User: The target is a Cupin 2 conserved barrel domain protein: MNIFDLRDLSENEEIIKILAENENIKIEKIISTGQITDWQVSEKNEFVILIQGEAEIEFFEKKNLKKNEKIIENKSRTKNKKLKLLKGDTVLINRMEKHRVSYTSKSPCCIWVCIFFD

The starting nanobody, numbered sequentially rather than by an antibody scheme, is: AVQLQASGGGFVQPGGSLRLSCAASGFSVSVYAMGWFRQAPGKEREFVSAISNFKGKTYYADSVKGRFTISRDNSKNTVYLQMNSLRAEDTATYYCARFVRSVRFSDFSPSAVDVWGQGTQVTVSS

Folding the sequences together gives this model.
């Protein structure tokens, strides 16, 4: 499968295709054409690669501060932070980390590779 | 266009069985958590069962555990609900649902659904 293949492009929905999967890992290609998401969490870690386009991911500001090592490791993300992504940028979204896609470019459209793991 | 088409409802006696089908179009059922909800007259829509988009883990409401089985056939882009040992309390309109993508395994409320199918009626009566 070629990650630059845009045949099934839709204005209404992201196009999601599984590139690889086993019991430990799932790798998806995602095409976005201006779609954004509501707030979301995952029980899996997600490593995001933006292959093409421009995007923005917003991380939710925590209202109740918890005193533990996880908070210390993520303190740069404890406030609503907008992370702008350009072509070739990567980001690790930790499991249970509340986030949303707040912007995706249309021209060029966004091509993502997302890797989900424990 | 994204659509969910539920079918397989009907009239059945207590203790009987039915198999509901939910055919999806416009997306792959393998990339979303999918589920079933039901609504009896005068009641709110309640969670019945879900199947995750990672390894196909299944979830059930306590009221249906051991009697209902959710499954997915990716080649037919279809989700099923096998309902056994049906009771009068299972009488409801059953709705197929696609959950928002980013994992709501522990949040199977109606607010986590982004696409609803049309309902199919299940009536359990002697």

Reply: All structures and effects here are computed rather than measured, with each outcome drawn from comparing the scores of predicted interfaces.

User: What does N53W in the binder's CDR2 do?

Reply: It scores above the start and becomes the incumbent. Asn53 offers only a backbone hydrogen bond to target Lys26. Trp53 keeps that bond and also rests against target Lys26, Lys44 and Phe116. The broad indole probably suits a surface made of an aromatic ring and the hydrocarbon stems of lysines.

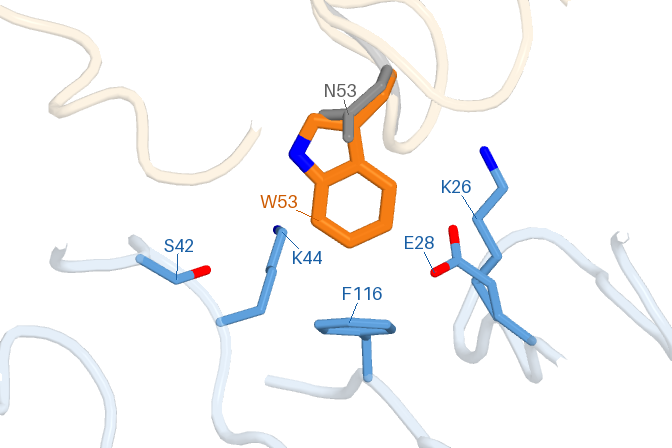
N53W is shown with the old side chain gray, the new one orange, and target residues including Lys26, Lys44 and Phe116 blue. Here and below, any dashes link polar atoms that lie close in one sampled model; the text counts only contacts that most of the models share.

User: What about R101K with S102F, in CDR3?

Reply: The pair is predicted to destabilize the complex greatly. In the incumbent, Arg101 lies against target Ile16 and forms a salt bridge with target Glu28, while Ser102 touches target Gln40. The mutant cannot be placed reliably. Lysine keeps the charge but may miss arginine's reach and flat guanidinium, though neither mutation is tested alone.

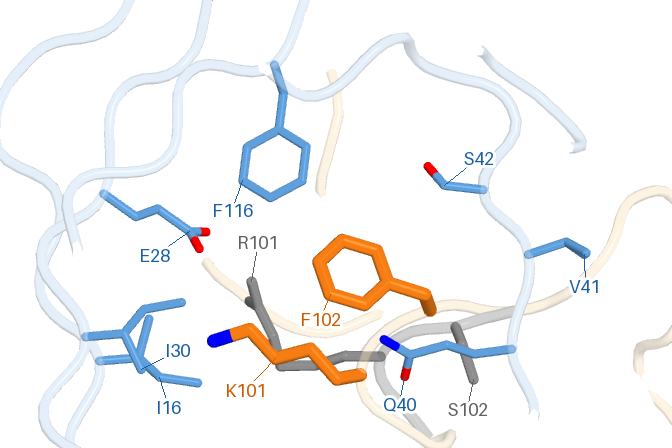
R101K and S102F are overlaid on the incumbent's pose near target Ile16, Glu28 and Gln40.

User: And Y59H with V103H?

Reply: These are predicted to be neutral, so the incumbent stays. Tyr59 in CDR2 has no persistent target contact, and Val103 in CDR3 only grazes target Val41 and Ser42. Neither histidine finds a steady partner, so apparently little is lost or gained.

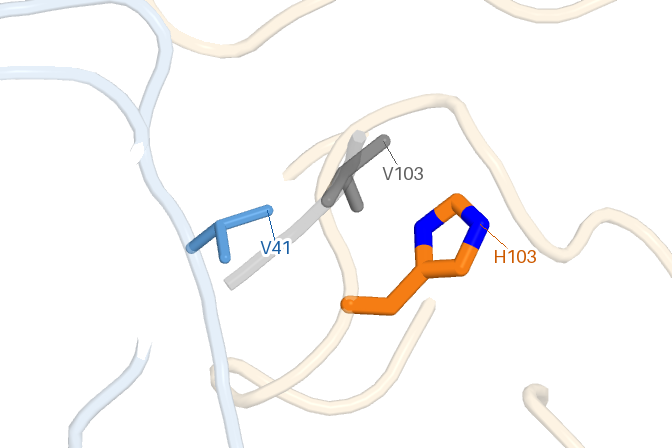
V103H appears beside target Val41.

User: How does R98Y fare?

Reply: It scores far below the incumbent. Arg98 in CDR3 forms a salt bridge with Glu13 on a target loop, and the mutant has no dependable binding pose. Tyrosine is uncharged, so losing that charge pairing is the likely cause.

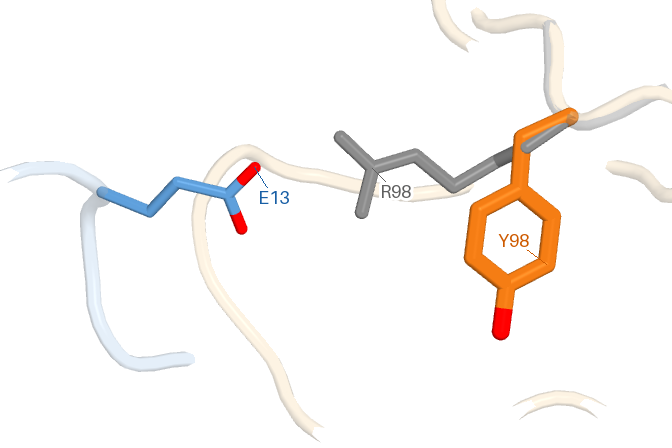
R98Y is superimposed on the incumbent's pose beside target Glu13.

User: What happens with R104A and F105P?

Reply: The modelled interaction is essentially unchanged, and the pair is not kept. In CDR3, Arg104 leans on target Val41, which Ala104 merely brushes. Pro105 still sits against target Glu43 but lacks the backbone hydrogen bond that Phe105 makes to it. Neither large side chain seems essential here.

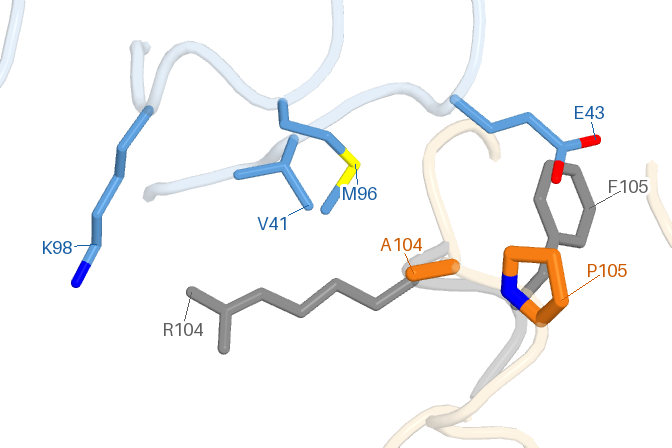
R104A and F105P are drawn with target Val41, Glu43 and Met96.

User: What about F54W with S102Y?

Reply: The modelled interaction gets stronger, and both join the incumbent. Phe54 in CDR2 nestles among target Ile25, Lys26, Lys44 and Phe116; Trp54 keeps these and reaches target Asn24. Tyr102 trades serine's contact with target Gln40 for target Phe116, while binder Trp53 stops packing against target Lys26. More aromatic surface around Phe116 plausibly helps, but the credit cannot be divided.

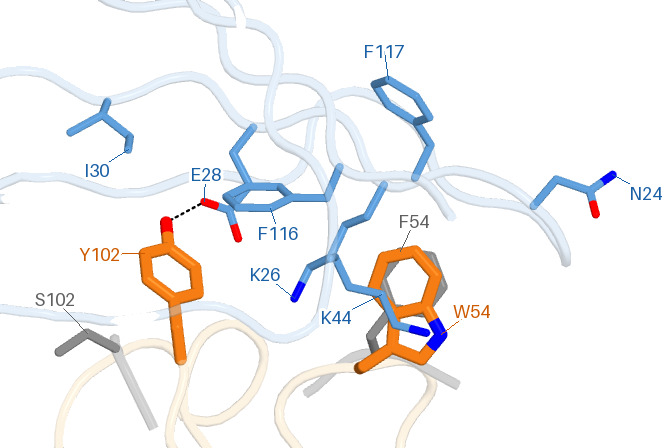
F54W and S102Y are shown among target Asn24, Lys26, Lys44 and Phe116.

User: And V31K, in CDR1?

Reply: It is predicted to be strongly deleterious. Val31 fits against Ile16 and Ile18, a hydrophobic patch on a target strand, whereas the mutant yields no trustworthy placement. A long, charged lysine is probably costly to bury there.

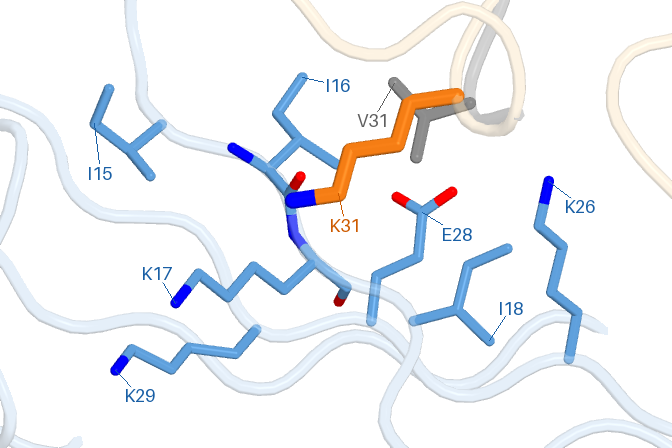
V31K is laid onto the incumbent's pose near target Ile16, Ile18 and Lys26.

User: What does W53G do?

Reply: The modelled interaction gets much weaker. Trp53 covers target Lys44 and Phe116 and bonds through its backbone to target Lys26. With glycine, the binder's position becomes uncertain. Glycine could in principle make the same bond, which points to lost packing or a looser loop as the cause.

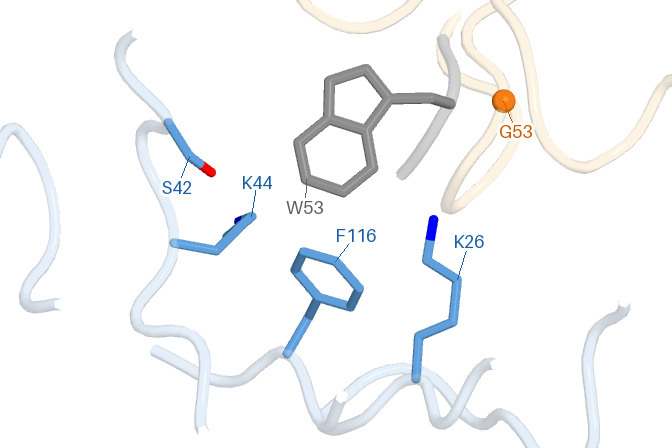
W53G is pictured with target Lys26, Ser42, Lys44 and Phe116.

User: How do R101N and R104H compare?

Reply: This mutant is far inferior by the score and has no reliable pose. It gives up Arg101, which engages target Ile16 and Glu28, and Arg104, now lying against target Glu43 and Met96. Since position 104 tolerates alanine in an earlier mutant, suspicion falls on the short, neutral Asn101, which cannot form a salt bridge.

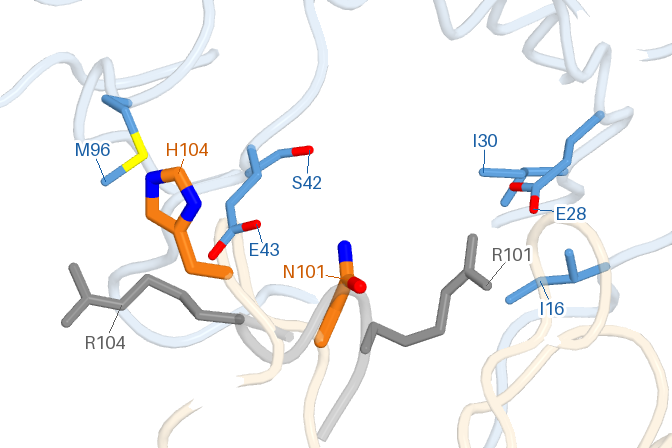
R101N and R104H are overlaid on the incumbent's pose with target Ile16, Glu28, Glu43 and Met96.

User: And R101S with F105D?

Reply: They score far below the incumbent, with no convincing arrangement of the complex. Serine cannot reproduce Arg101's salt bridge to target Glu28. Phe105 contacts target Glu43 and Lys44, and an aspartate there might be repelled by the glutamate. Either could matter, but replacing Arg101 again coincides with a large drop.

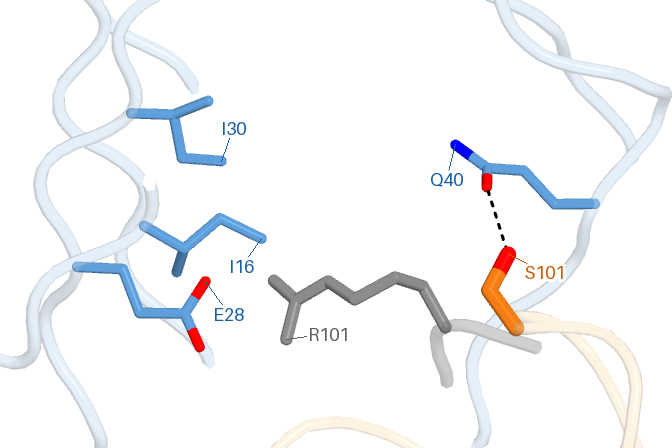
R101S appears with target Ile16, Glu28, Ile30 and Gln40.

User: What about K55Y with F105P?

Reply: Together they are predicted to stabilize the complex, and both are carried forward. Lys55 in CDR2 touches target Glu23 and hydrogen-bonds to its backbone. Tyr55 spreads across target Glu21, Asn22 and Glu23, with a backbone hydrogen bond to Glu21. Pro105 only skims target Glu43, giving up phenylalanine's closer contacts. Binder Trp53 regains its packing with target Lys26, and binder Tyr102 reaches target Gln40. The contacts suggest that Tyr55 contributes more, though it is not isolated.

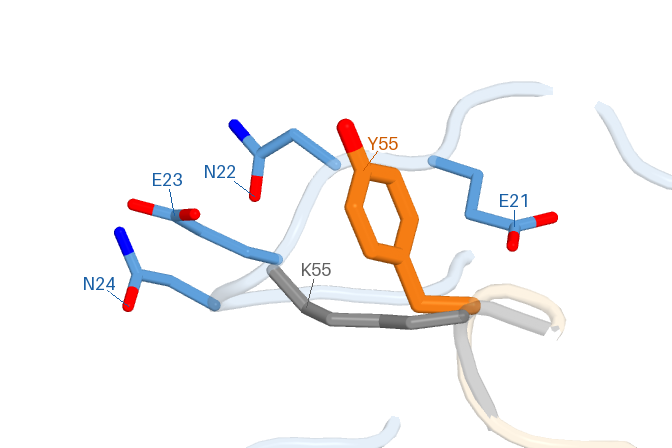
K55Y is drawn beside target Glu21, Asn22, Glu23 and Asn24.

User: What follows from R104N and P105K?

Reply: The mutant scores about level with the incumbent, which stays. Asn104 loses arginine's contact with target Met96 but remains against target Glu43 and hydrogen-bonds to its backbone. Lys105, like proline, hardly meets Glu43. Binder Tyr102 swaps its contact with target Gln40 for a hydrogen bond to target Glu28, and binder Tyr55 loses its bond to target Glu21. Gains and losses may cancel.

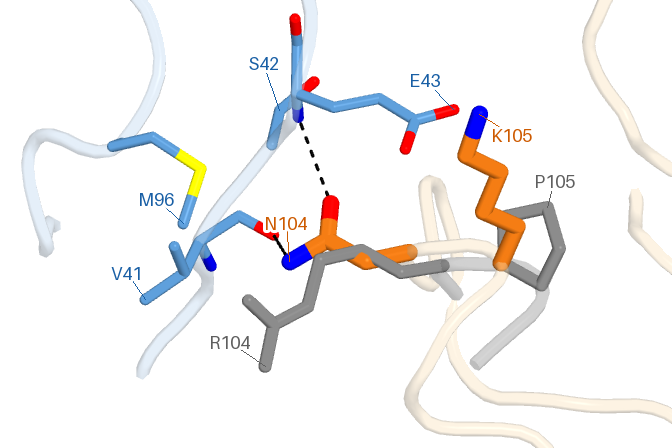
R104N and P105K are shown near target Val41, Ser42, Glu43 and Met96.

User: And Y32W with R98N?

Reply: The combination is predicted to be highly deleterious, leaving the pose unresolved. Tyr32 in CDR1 has only glancing contact with target Glu13 and Ile16, while Arg98 supplies the salt bridge to Glu13. Given R98Y, losing that charge could be enough, although the bulkier Trp32 may contribute.

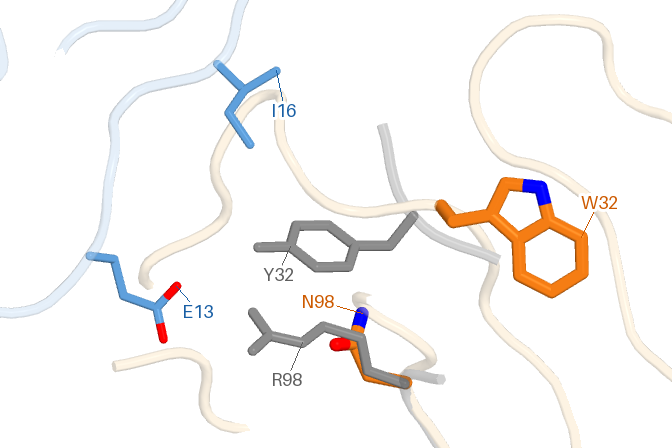
Y32W and R98N are superimposed on the incumbent's pose beside target Glu13 and Ile16.

User: How do Y55P and R104L fare?

Reply: This mutant is superior by the score and becomes the incumbent. Leu104 keeps arginine's contacts with target Glu43 and Met96 and adds target Val41, a reasonable match for a nonpolar side chain. Pro55 leaves the target's Glu21 to Glu23 stretch and just grazes target Lys44. Binder Trp54 now meets Glu21 and hydrogen-bonds to the backbone of target Asn22, so proline may help by making room for it. Binder Tyr32 also settles against target Ile16, while binder Trp53 loses target Lys44. Neither mutation can be credited alone.

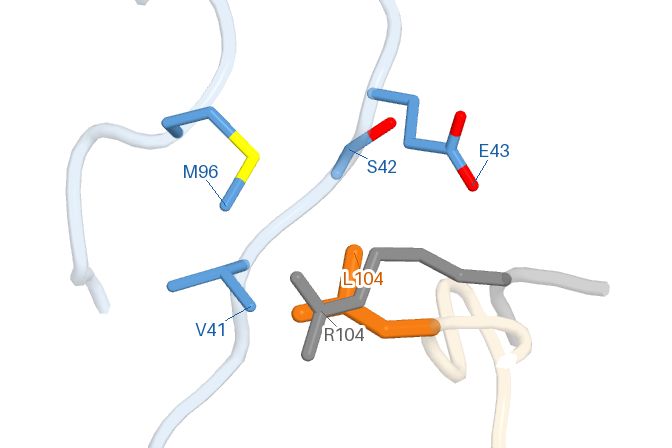
R104L is pictured with target Val41, Ser42, Glu43 and Met96.

User: What about W54D with R98Y?

Reply: The modelled interaction gets far weaker, and no credible pose emerges. Trp54 fills a site that includes target Glu21, Ile25, Lys26, Phe116 and Phe117, where a small, negative aspartate probably fits poorly. However, R98Y causes a large drop alone in an earlier design, so the cost of W54D remains unknown.

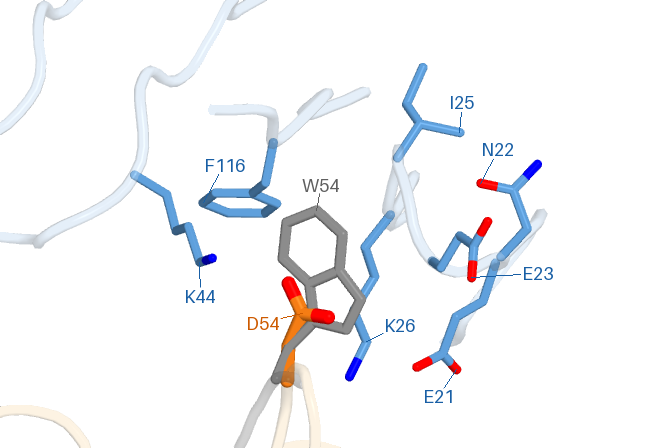
W54D is laid onto the incumbent's pose among target Glu21, Ile25, Lys26 and Phe116.

User: What does P55W do?

Reply: It scores below the incumbent. Unlike proline, Trp55 lies along target Glu21, Asn22 and Glu23, and binder Trp53 recovers target Lys44. But binder Trp54 loses target Glu21 and Phe117, along with its hydrogen bond to Asn22. The neighbouring tryptophans appear to compete for the same surface.

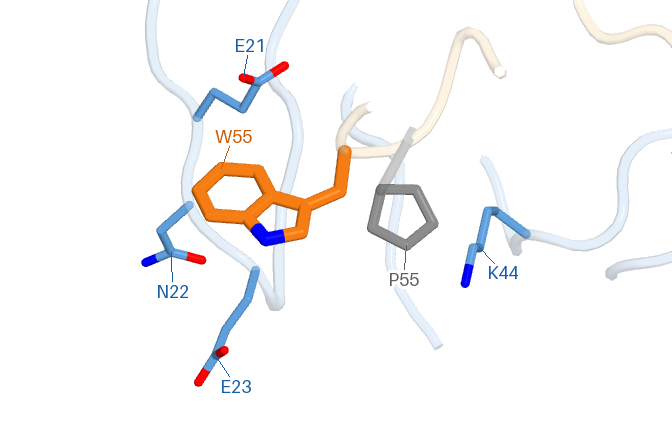
P55W appears with target Glu21, Asn22, Glu23 and Lys44.

User: And P105Y?

Reply: It is inferior by the score and is not kept. Proline and tyrosine both rest against target Glu43, so the contacts do not explain the difference.

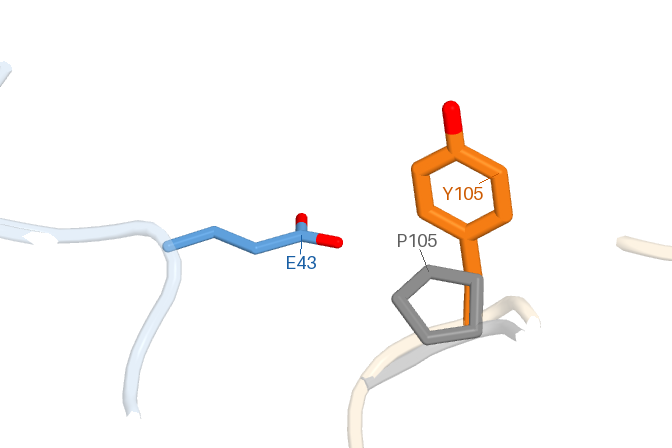
P105Y is drawn next to target Glu43.

User: Which design is best overall?

Reply: The incumbent carrying N53W, F54W, K55P, S102Y, R104L and F105P scores far above the start, and its interface is predicted with confidence. Its sequence is: AVQLQASGGGFVQPGGSLRLSCAASGFSVSVYAMGWFRQAPGKEREFVSAISWWPGKTYYADSVKGRFTISRDNSKNTVYLQMNSLRAEDTATYYCARFVRYVLPSDFSPSAVDVWGQGTQVTVSS

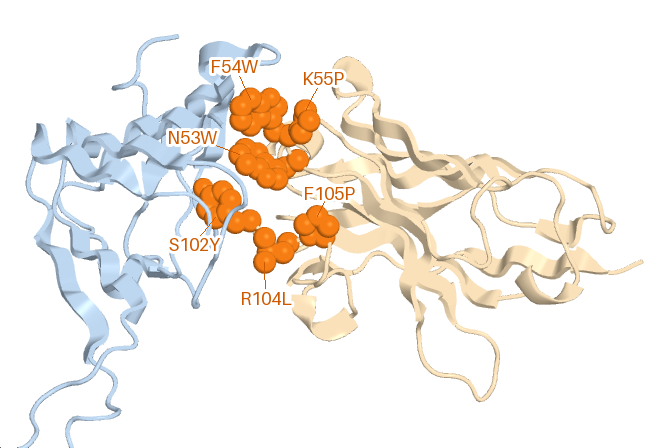
The whole final complex is shown with the target pale blue, the binder pale orange, and side chains that differ from the start as orange spheres.

User: What does this target want from a binder?

Reply: The predictions favor arginines at binder positions 98 and 101, paired with target Glu13 and Glu28, and a compact hydrophobic residue at 31 against target Ile16 and Ile18. They also favor aromatics around target Phe116: tryptophan at binder position 53 and, on joint evidence, tryptophan at 54 with tyrosine at 102. Proline at 55 with leucine at 104 does well, apparently leaving Trp54 room while covering target Val41 and Met96. Binder positions 59 and 103 look tolerant, and 105 accepts several residues, though tyrosine scores below proline.

The predictions argue against lysine at 31, glycine at 53, tryptophan at 55 and replacing either salt-bridging arginine, although Arg101 is only ever changed alongside another residue.